# Designing a minibinder against a Micrococcales acyltransferase

The target is an acyltransferase from Micrococcales.

Target sequence: MHVLAGLQLSGHADVVLGEGVFVNVDCFIDAQADVTIGDHVSLGDHVRLISSTHRDGSSRKRAGALTGRPVSIGSGTWIGSGTTVLPGVNVGAGCVIAAGSMVTEDCEPDSLYAGVPARLKRRLT

Starting minibinder: MKLFIRKLLRFIKEARKELRKAGVKSGKRTFTYILDDSDPSKTVEDEVDYKESGAMISTFTFKEGDDSFTLRIEVDEDDNQISAQLSKNPN

All structures and outcomes here are computed predictions, and none has been tested in the lab.

## 1. What does Q81F do in a binder loop?

With Q81F, the modelled interface deteriorates. The binder's Gln81 hydrogen-bonds to the backbone of target Gly11, whereas phenylalanine packs against target Ser10. That contact, plus a new one between binder Ile5 and target Ala13, apparently cannot replace the polar link. The starting design remains the current lead.

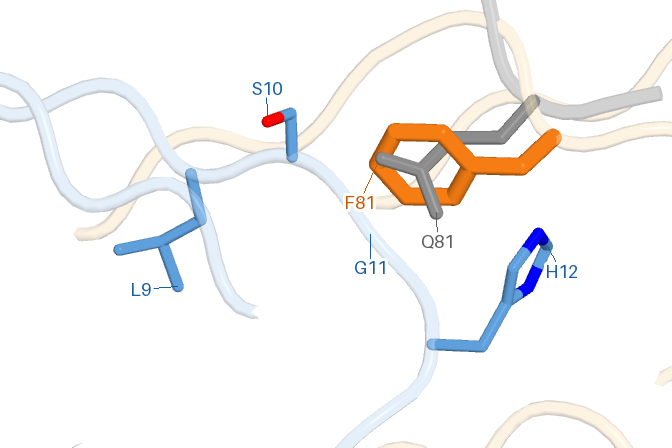
Q81F beside target Leu9 to His12, with the old side chain in gray, the new one in orange and target residues in blue. Here and below, any dashes link polar atoms that lie close in one sampled model; the text goes by what most predictions agree on, which may be fewer bonds.

## 2. How does K88L play out in strand 6?

K88L lowers predicted affinity. The binder's Lys88 donates a hydrogen bond to the backbone of target Met1. Leucine's side chain has no donor and only grazes target Met1, His2 and Val3, so it probably offers too little in exchange.

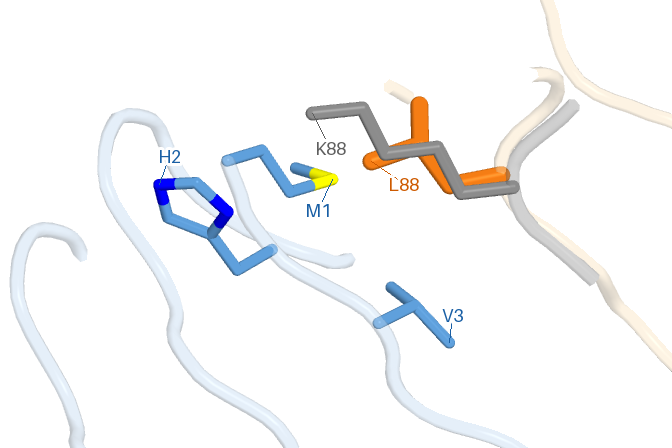
K88L with target Met1, His2 and Val3.

## 3. What happens when M1F and D67M come together?

The mutant carrying M1F and D67M is a poorer predicted binder. In strand 1, binder Met1 packs on the target's own Met1 and forms a backbone hydrogen bond with target Leu17. Phenylalanine keeps both and adds packing on Leu17. In strand 5, Met67 rests against target Met1, which Asp67 hardly reached.

Binder Ile5 also gains contacts with target Ala13 and Asp14, but Lys88 loses its hydrogen bond. That loss may matter, though neither substitution can be blamed individually.

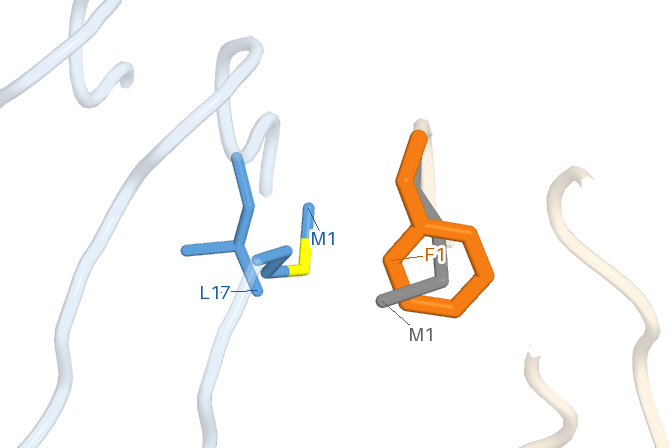
M1F with target Met1 and Leu17.

## 4. How do L3E and L86Y fare as a pair?

L3E with L86Y sharply decreases predicted affinity, leaving no reliable binding pose. In the lead, binder Leu3 in strand 1 pairs its backbone with target Val15 and packs against it, while Leu86 in strand 6 does the same with target Leu7. A charge and a bulky ring could each disturb these hydrophobic contacts, and this mutant cannot separate the two.

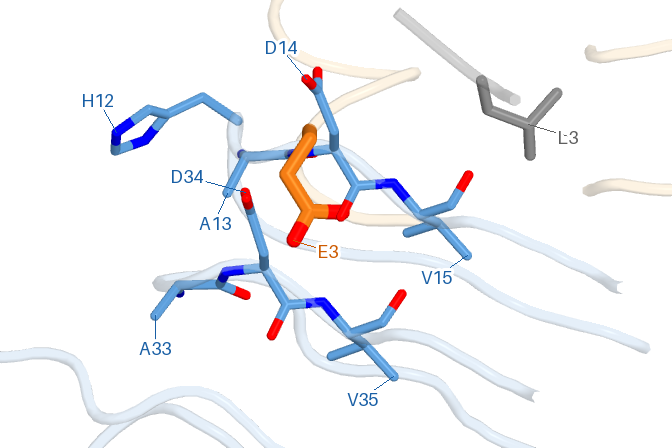
L3E laid onto the earlier pose, with target His12 to Val15 and Ala33 to Val35.

## 5. What does M1W do at the binder's first residue?

M1W makes the modelled interface deteriorate. Tryptophan keeps methionine's contacts with target Met1 and Leu17 and adds packing on Leu17. Binder Ile5 again gains contacts with target Ala13 and Asp14, while Arg6 loses a hydrogen bond to target His12. Flexible methionine may fit here with less disturbance to the rest of the interface than a rigid ring does.

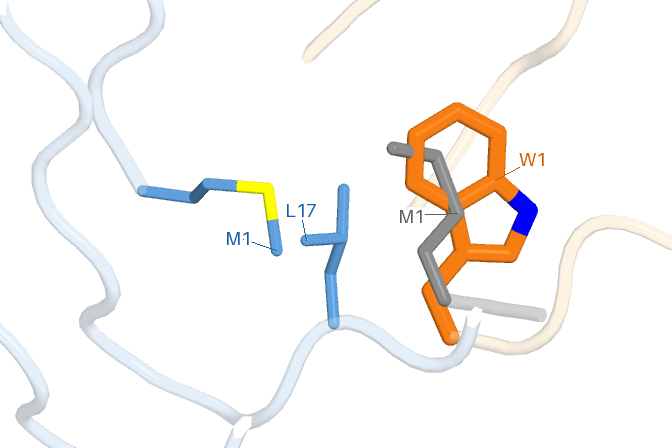
M1W with target Met1 and Leu17.

## 6. How does Q85E affect strand 6?

With Q85E, predicted affinity increases. The binder's Gln85 packs against target Gln8 and hydrogen-bonds to it. Glutamate, almost identical in shape, preserves both interactions and adds a hydrogen bond to the backbone of target Gly6. Its two acceptor oxygens plausibly let it serve both partners. This mutant becomes the current lead.

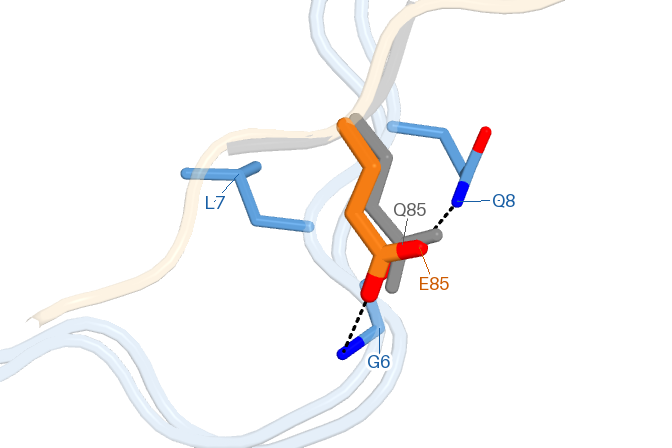
Q85E with target Gly6, Leu7 and Gln8.

## 7. What comes of combining L3I and I5L?

Together, L3I and I5L improve the modelled interface. Binder Ile3 keeps the backbone bond to target Val15, but its packing shifts from Val15 to target Leu9. In helix 1, Leu5 packs on target His12 and Ala13, as Ile5 does in the lead.

Both substitutions move a branch point while staying hydrophobic, which suggests a finer shape match, although the credit cannot be divided. Both join Q85E in the current lead.

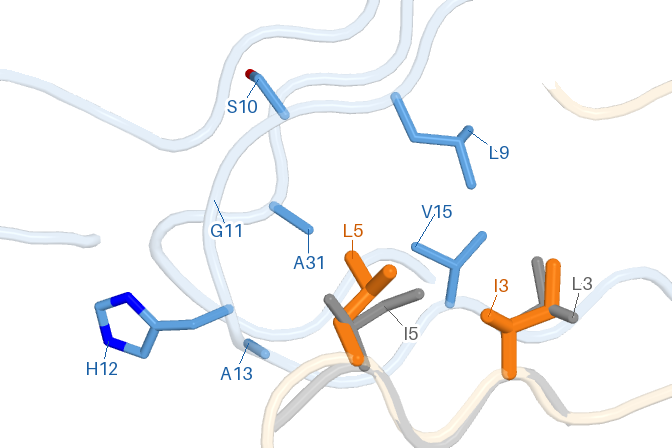
L3I and I5L with target Leu9 to Ala13, Val15 and Ala31.

## 8. Where does E85Y take the design?

E85Y yields a much poorer predicted binder. Glu85's bonds to target Gly6 and Gln8 disappear, and the binder adopts a different pose, with Tyr85 against target His2. A large ring probably cannot reproduce the polar fit that glutamine and glutamate achieve here.

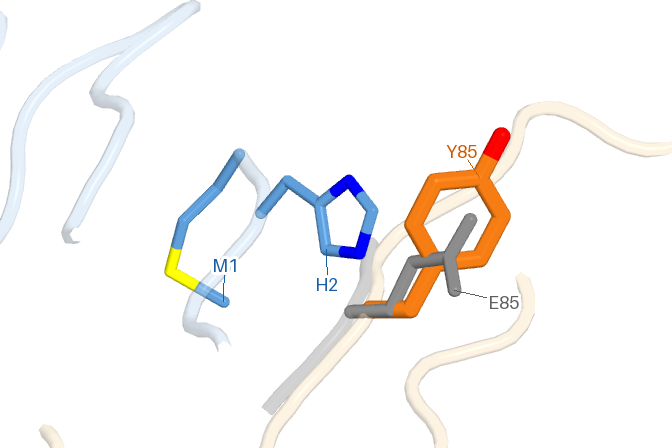
E85Y with target Met1 and His2, the old binder laid onto the new pose.

## 9. What is the effect of F4R in strand 1?

F4R raises predicted affinity. The binder's Phe4 makes only marginal contact with target Asp14, and the same is true of arginine, so the contacts do not explain the gain. A positive charge near the aspartate might help, but no new salt bridge appears. F4R is carried into the current lead.

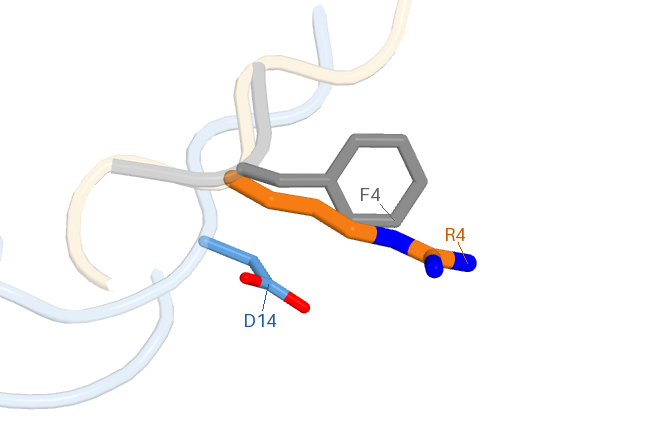
F4R with target Asp14.

## 10. How does strand 6 respond to L86K and K88T?

The modelled interface deteriorates severely under L86K and K88T, and no convincing pose emerges. Lys86 puts a charge where leucine packed on target Leu7, while threonine is probably too short to make Lys88's bond to target Met1. Either or both could be responsible.

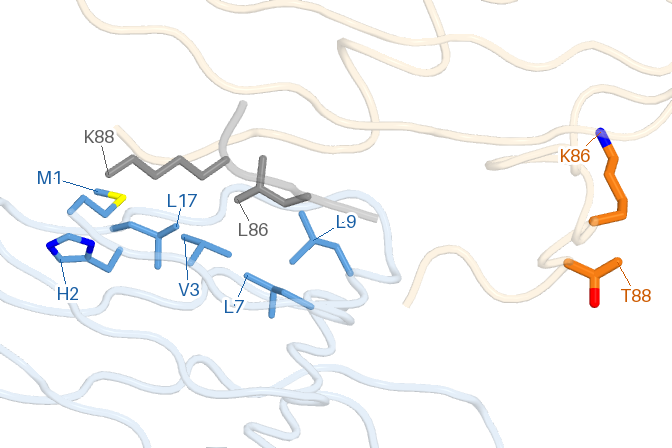
L86K and K88T laid onto the earlier pose, with target Met1 to Val3, Leu7, Leu9 and Leu17.

## 11. What does L86Q do on its own?

L86Q causes a large drop in predicted affinity. The pose changes, and binder residue 86 leaves target Leu7 to pair with and pack against target Met1. Even an uncharged polar residue fails to preserve the arrangement, suggesting that leucine-on-leucine packing helps hold strand 6 in place.

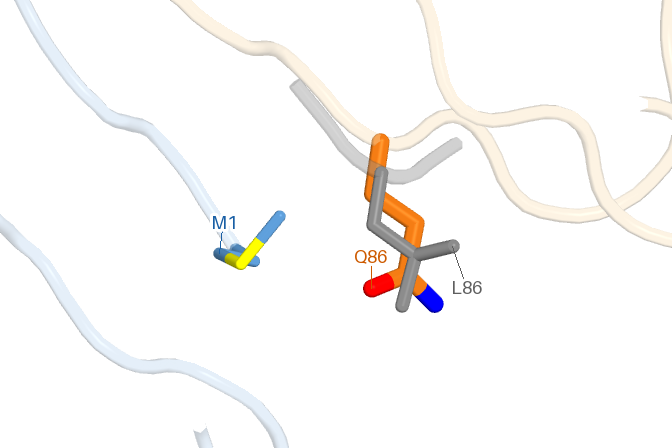
L86Q with target Met1, the old binder laid onto the new pose.

## 12. How does I3R sit in strand 1?

The I3R mutant is a far poorer predicted binder, with no dependable pose. Binder Ile3 packs on target Leu9 while pairing with Val15. Burying a charge among these hydrophobic residues is likely costly, which also fits the earlier mutant containing L3E.

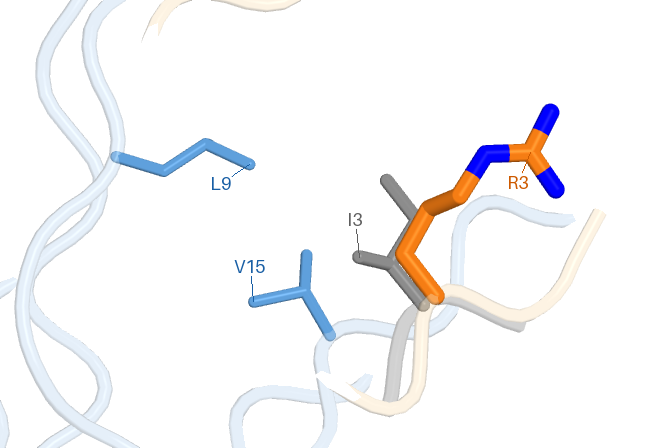
I3R with target Leu9 and Val15.

## 13. What follows from M1Q?

Predicted affinity falls steeply with M1Q. Glutamine retains the backbone bond to target Leu17 but loses methionine's packing on target Met1. Binder Leu9 also leaves target His12 and Lys88 loses its bond, although Leu5 gains contact with target Leu9. Given the aromatic results, position 1 seems to need both hydrophobicity and a slender shape.

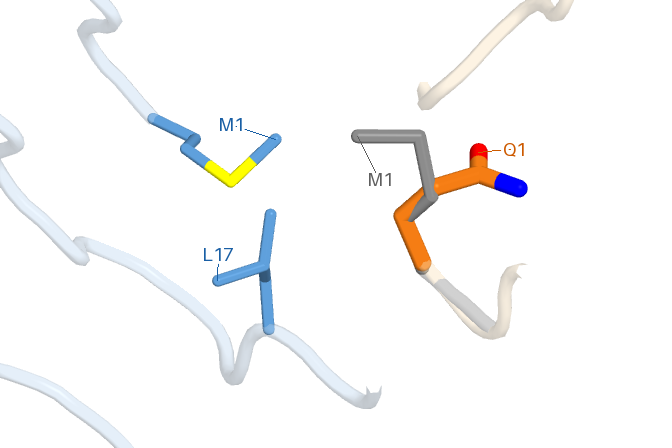
M1Q with target Met1 and Leu17.

## 14. What do I3K and L5N do together?

With I3K and L5N, the modelled interface deteriorates drastically, and the binder cannot be placed with confidence. In the lead, Ile3 packs on target Leu9, while Leu5 packs on target His12 and bonds through its backbone to Ala13. Both side chains become polar. By analogy with I3R, lysine may be enough to explain the result, leaving asparagine's role unknown.

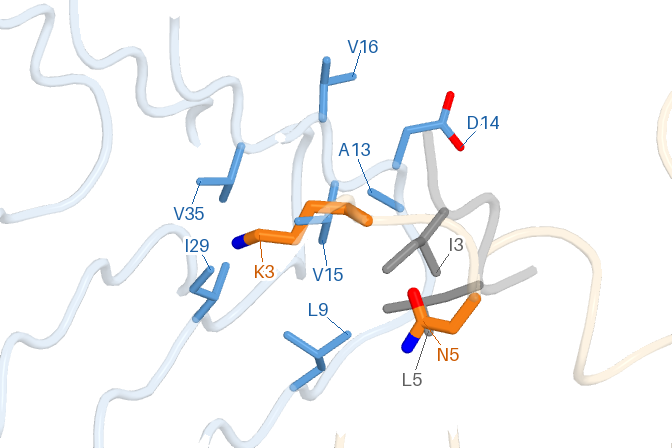
I3K and L5N laid onto the earlier pose, with target Leu9, Ala13 to Val16, Ile29 and Val35.

## 15. How does L5V affect helix 1?

L5V gives a poorer predicted binder. Valine still touches target His12, but the backbone bond to Ala13 is gone, and binder Gln81 switches its hydrogen bond from target Gly11 to Leu9. The shorter side chain may seat the helix differently.

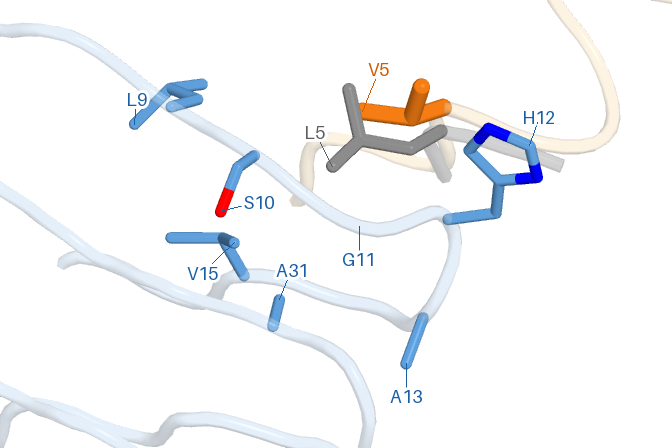
L5V with target Leu9 to Ala13, Val15 and Ala31.

## 16. What does A84E bring to strand 6?

A84E decreases predicted affinity by a wide margin. Like alanine, glutamate packs on target Leu9 and pairs with its backbone. However, binder Ile3 loses its packing on that leucine, and Glu85 loses its contacts with target Gln8. A longer, charged side chain probably crowds this hydrophobic spot and displaces its neighbors.

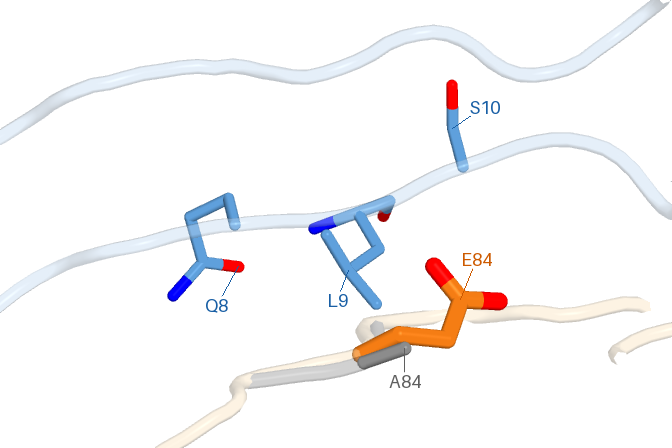
A84E with target Gln8, Leu9 and Ser10.

## 17. What does R6Y do in helix 1?

R6Y leaves predicted affinity essentially unchanged. Tyrosine keeps Arg6's backbone bond to target His12 and adds packing against it. Binder Leu5 gains contact with target Gly11, while Ile3 loses contact with target Leu9. These shifts may cancel out, and the current lead keeps arginine.

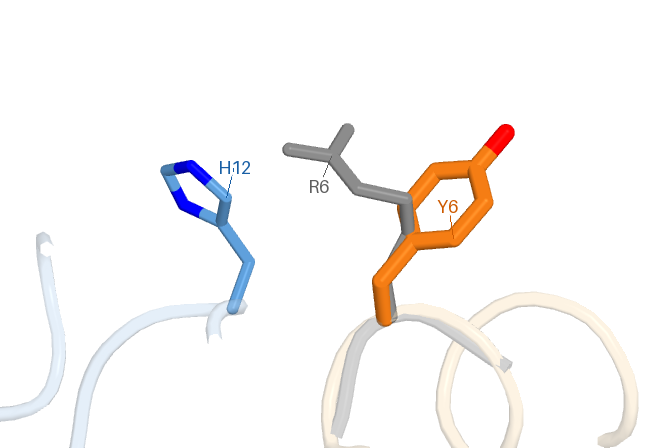
R6Y with target His12.

## 18. How does K88I compare with the current lead?

Under K88I, the modelled interface deteriorates. Isoleucine packs on target Val3, and binder Leu5 picks up target Leu9, but lysine's bond to the backbone of target Met1 is lost. As with K88L, hydrophobic contact seems an inadequate replacement.

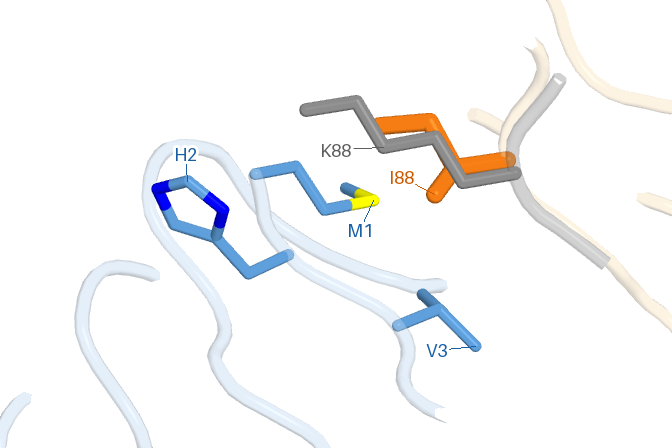
K88I with target Met1, His2 and Val3.

## What does this target want from a binder?

The best design carries L3I, F4R, I5L and Q85E. It is a far better predicted binder than the starting design, and its interface is modelled with confidence.

Final sequence: MKIRLRKLLRFIKEARKELRKAGVKSGKRTFTYILDDSDPSKTVEDEVDYKESGAMISTFTFKEGDDSFTLRIEVDEDDNQISAELSKNPN

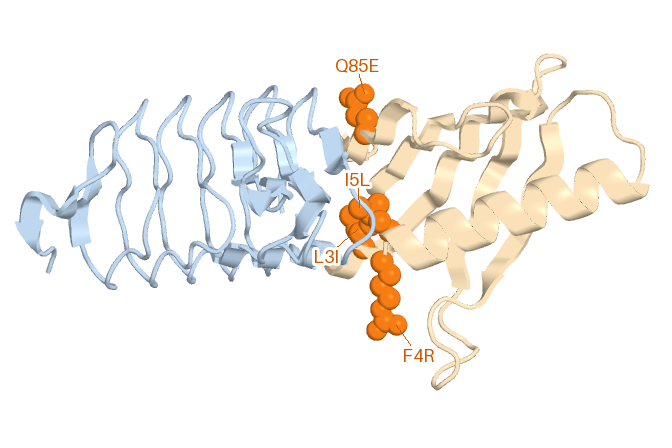
The final complex, with the target in pale blue, the binder in pale orange and side chains that differ from the start as orange spheres.

The predictions favor a binder that pairs backbones with two stretches of the target: binder residues 1 and 3 with target Leu17 and Val15, and residues 84 and 86 with target Leu9 and Leu7. These positions do best with nonpolar side chains of modest size, namely Met1, Ile3, Ala84 and Leu86. Nearby, binder Leu5 and Leu9 pack on target His12, and Phe69 packs on target Met1.

Around this core, the predictions favor specific polar links from binder to target: Gln81 to Gly11, Glu85 to Gly6 and Gln8, and Lys88 to Met1. Binder Lys2 forms a salt bridge with target Asp14 in the model, though it was never varied. Arginine is preferred to phenylalanine at position 4, while position 6, which bonds through its backbone, accepts arginine or tyrosine.

The changes to avoid, by these predictions, are charged or polar residues in the hydrophobic core, large rings at positions 1, 81 and 85, shortening Leu5 to valine, and trading Lys88's hydrogen bond for hydrophobic contact.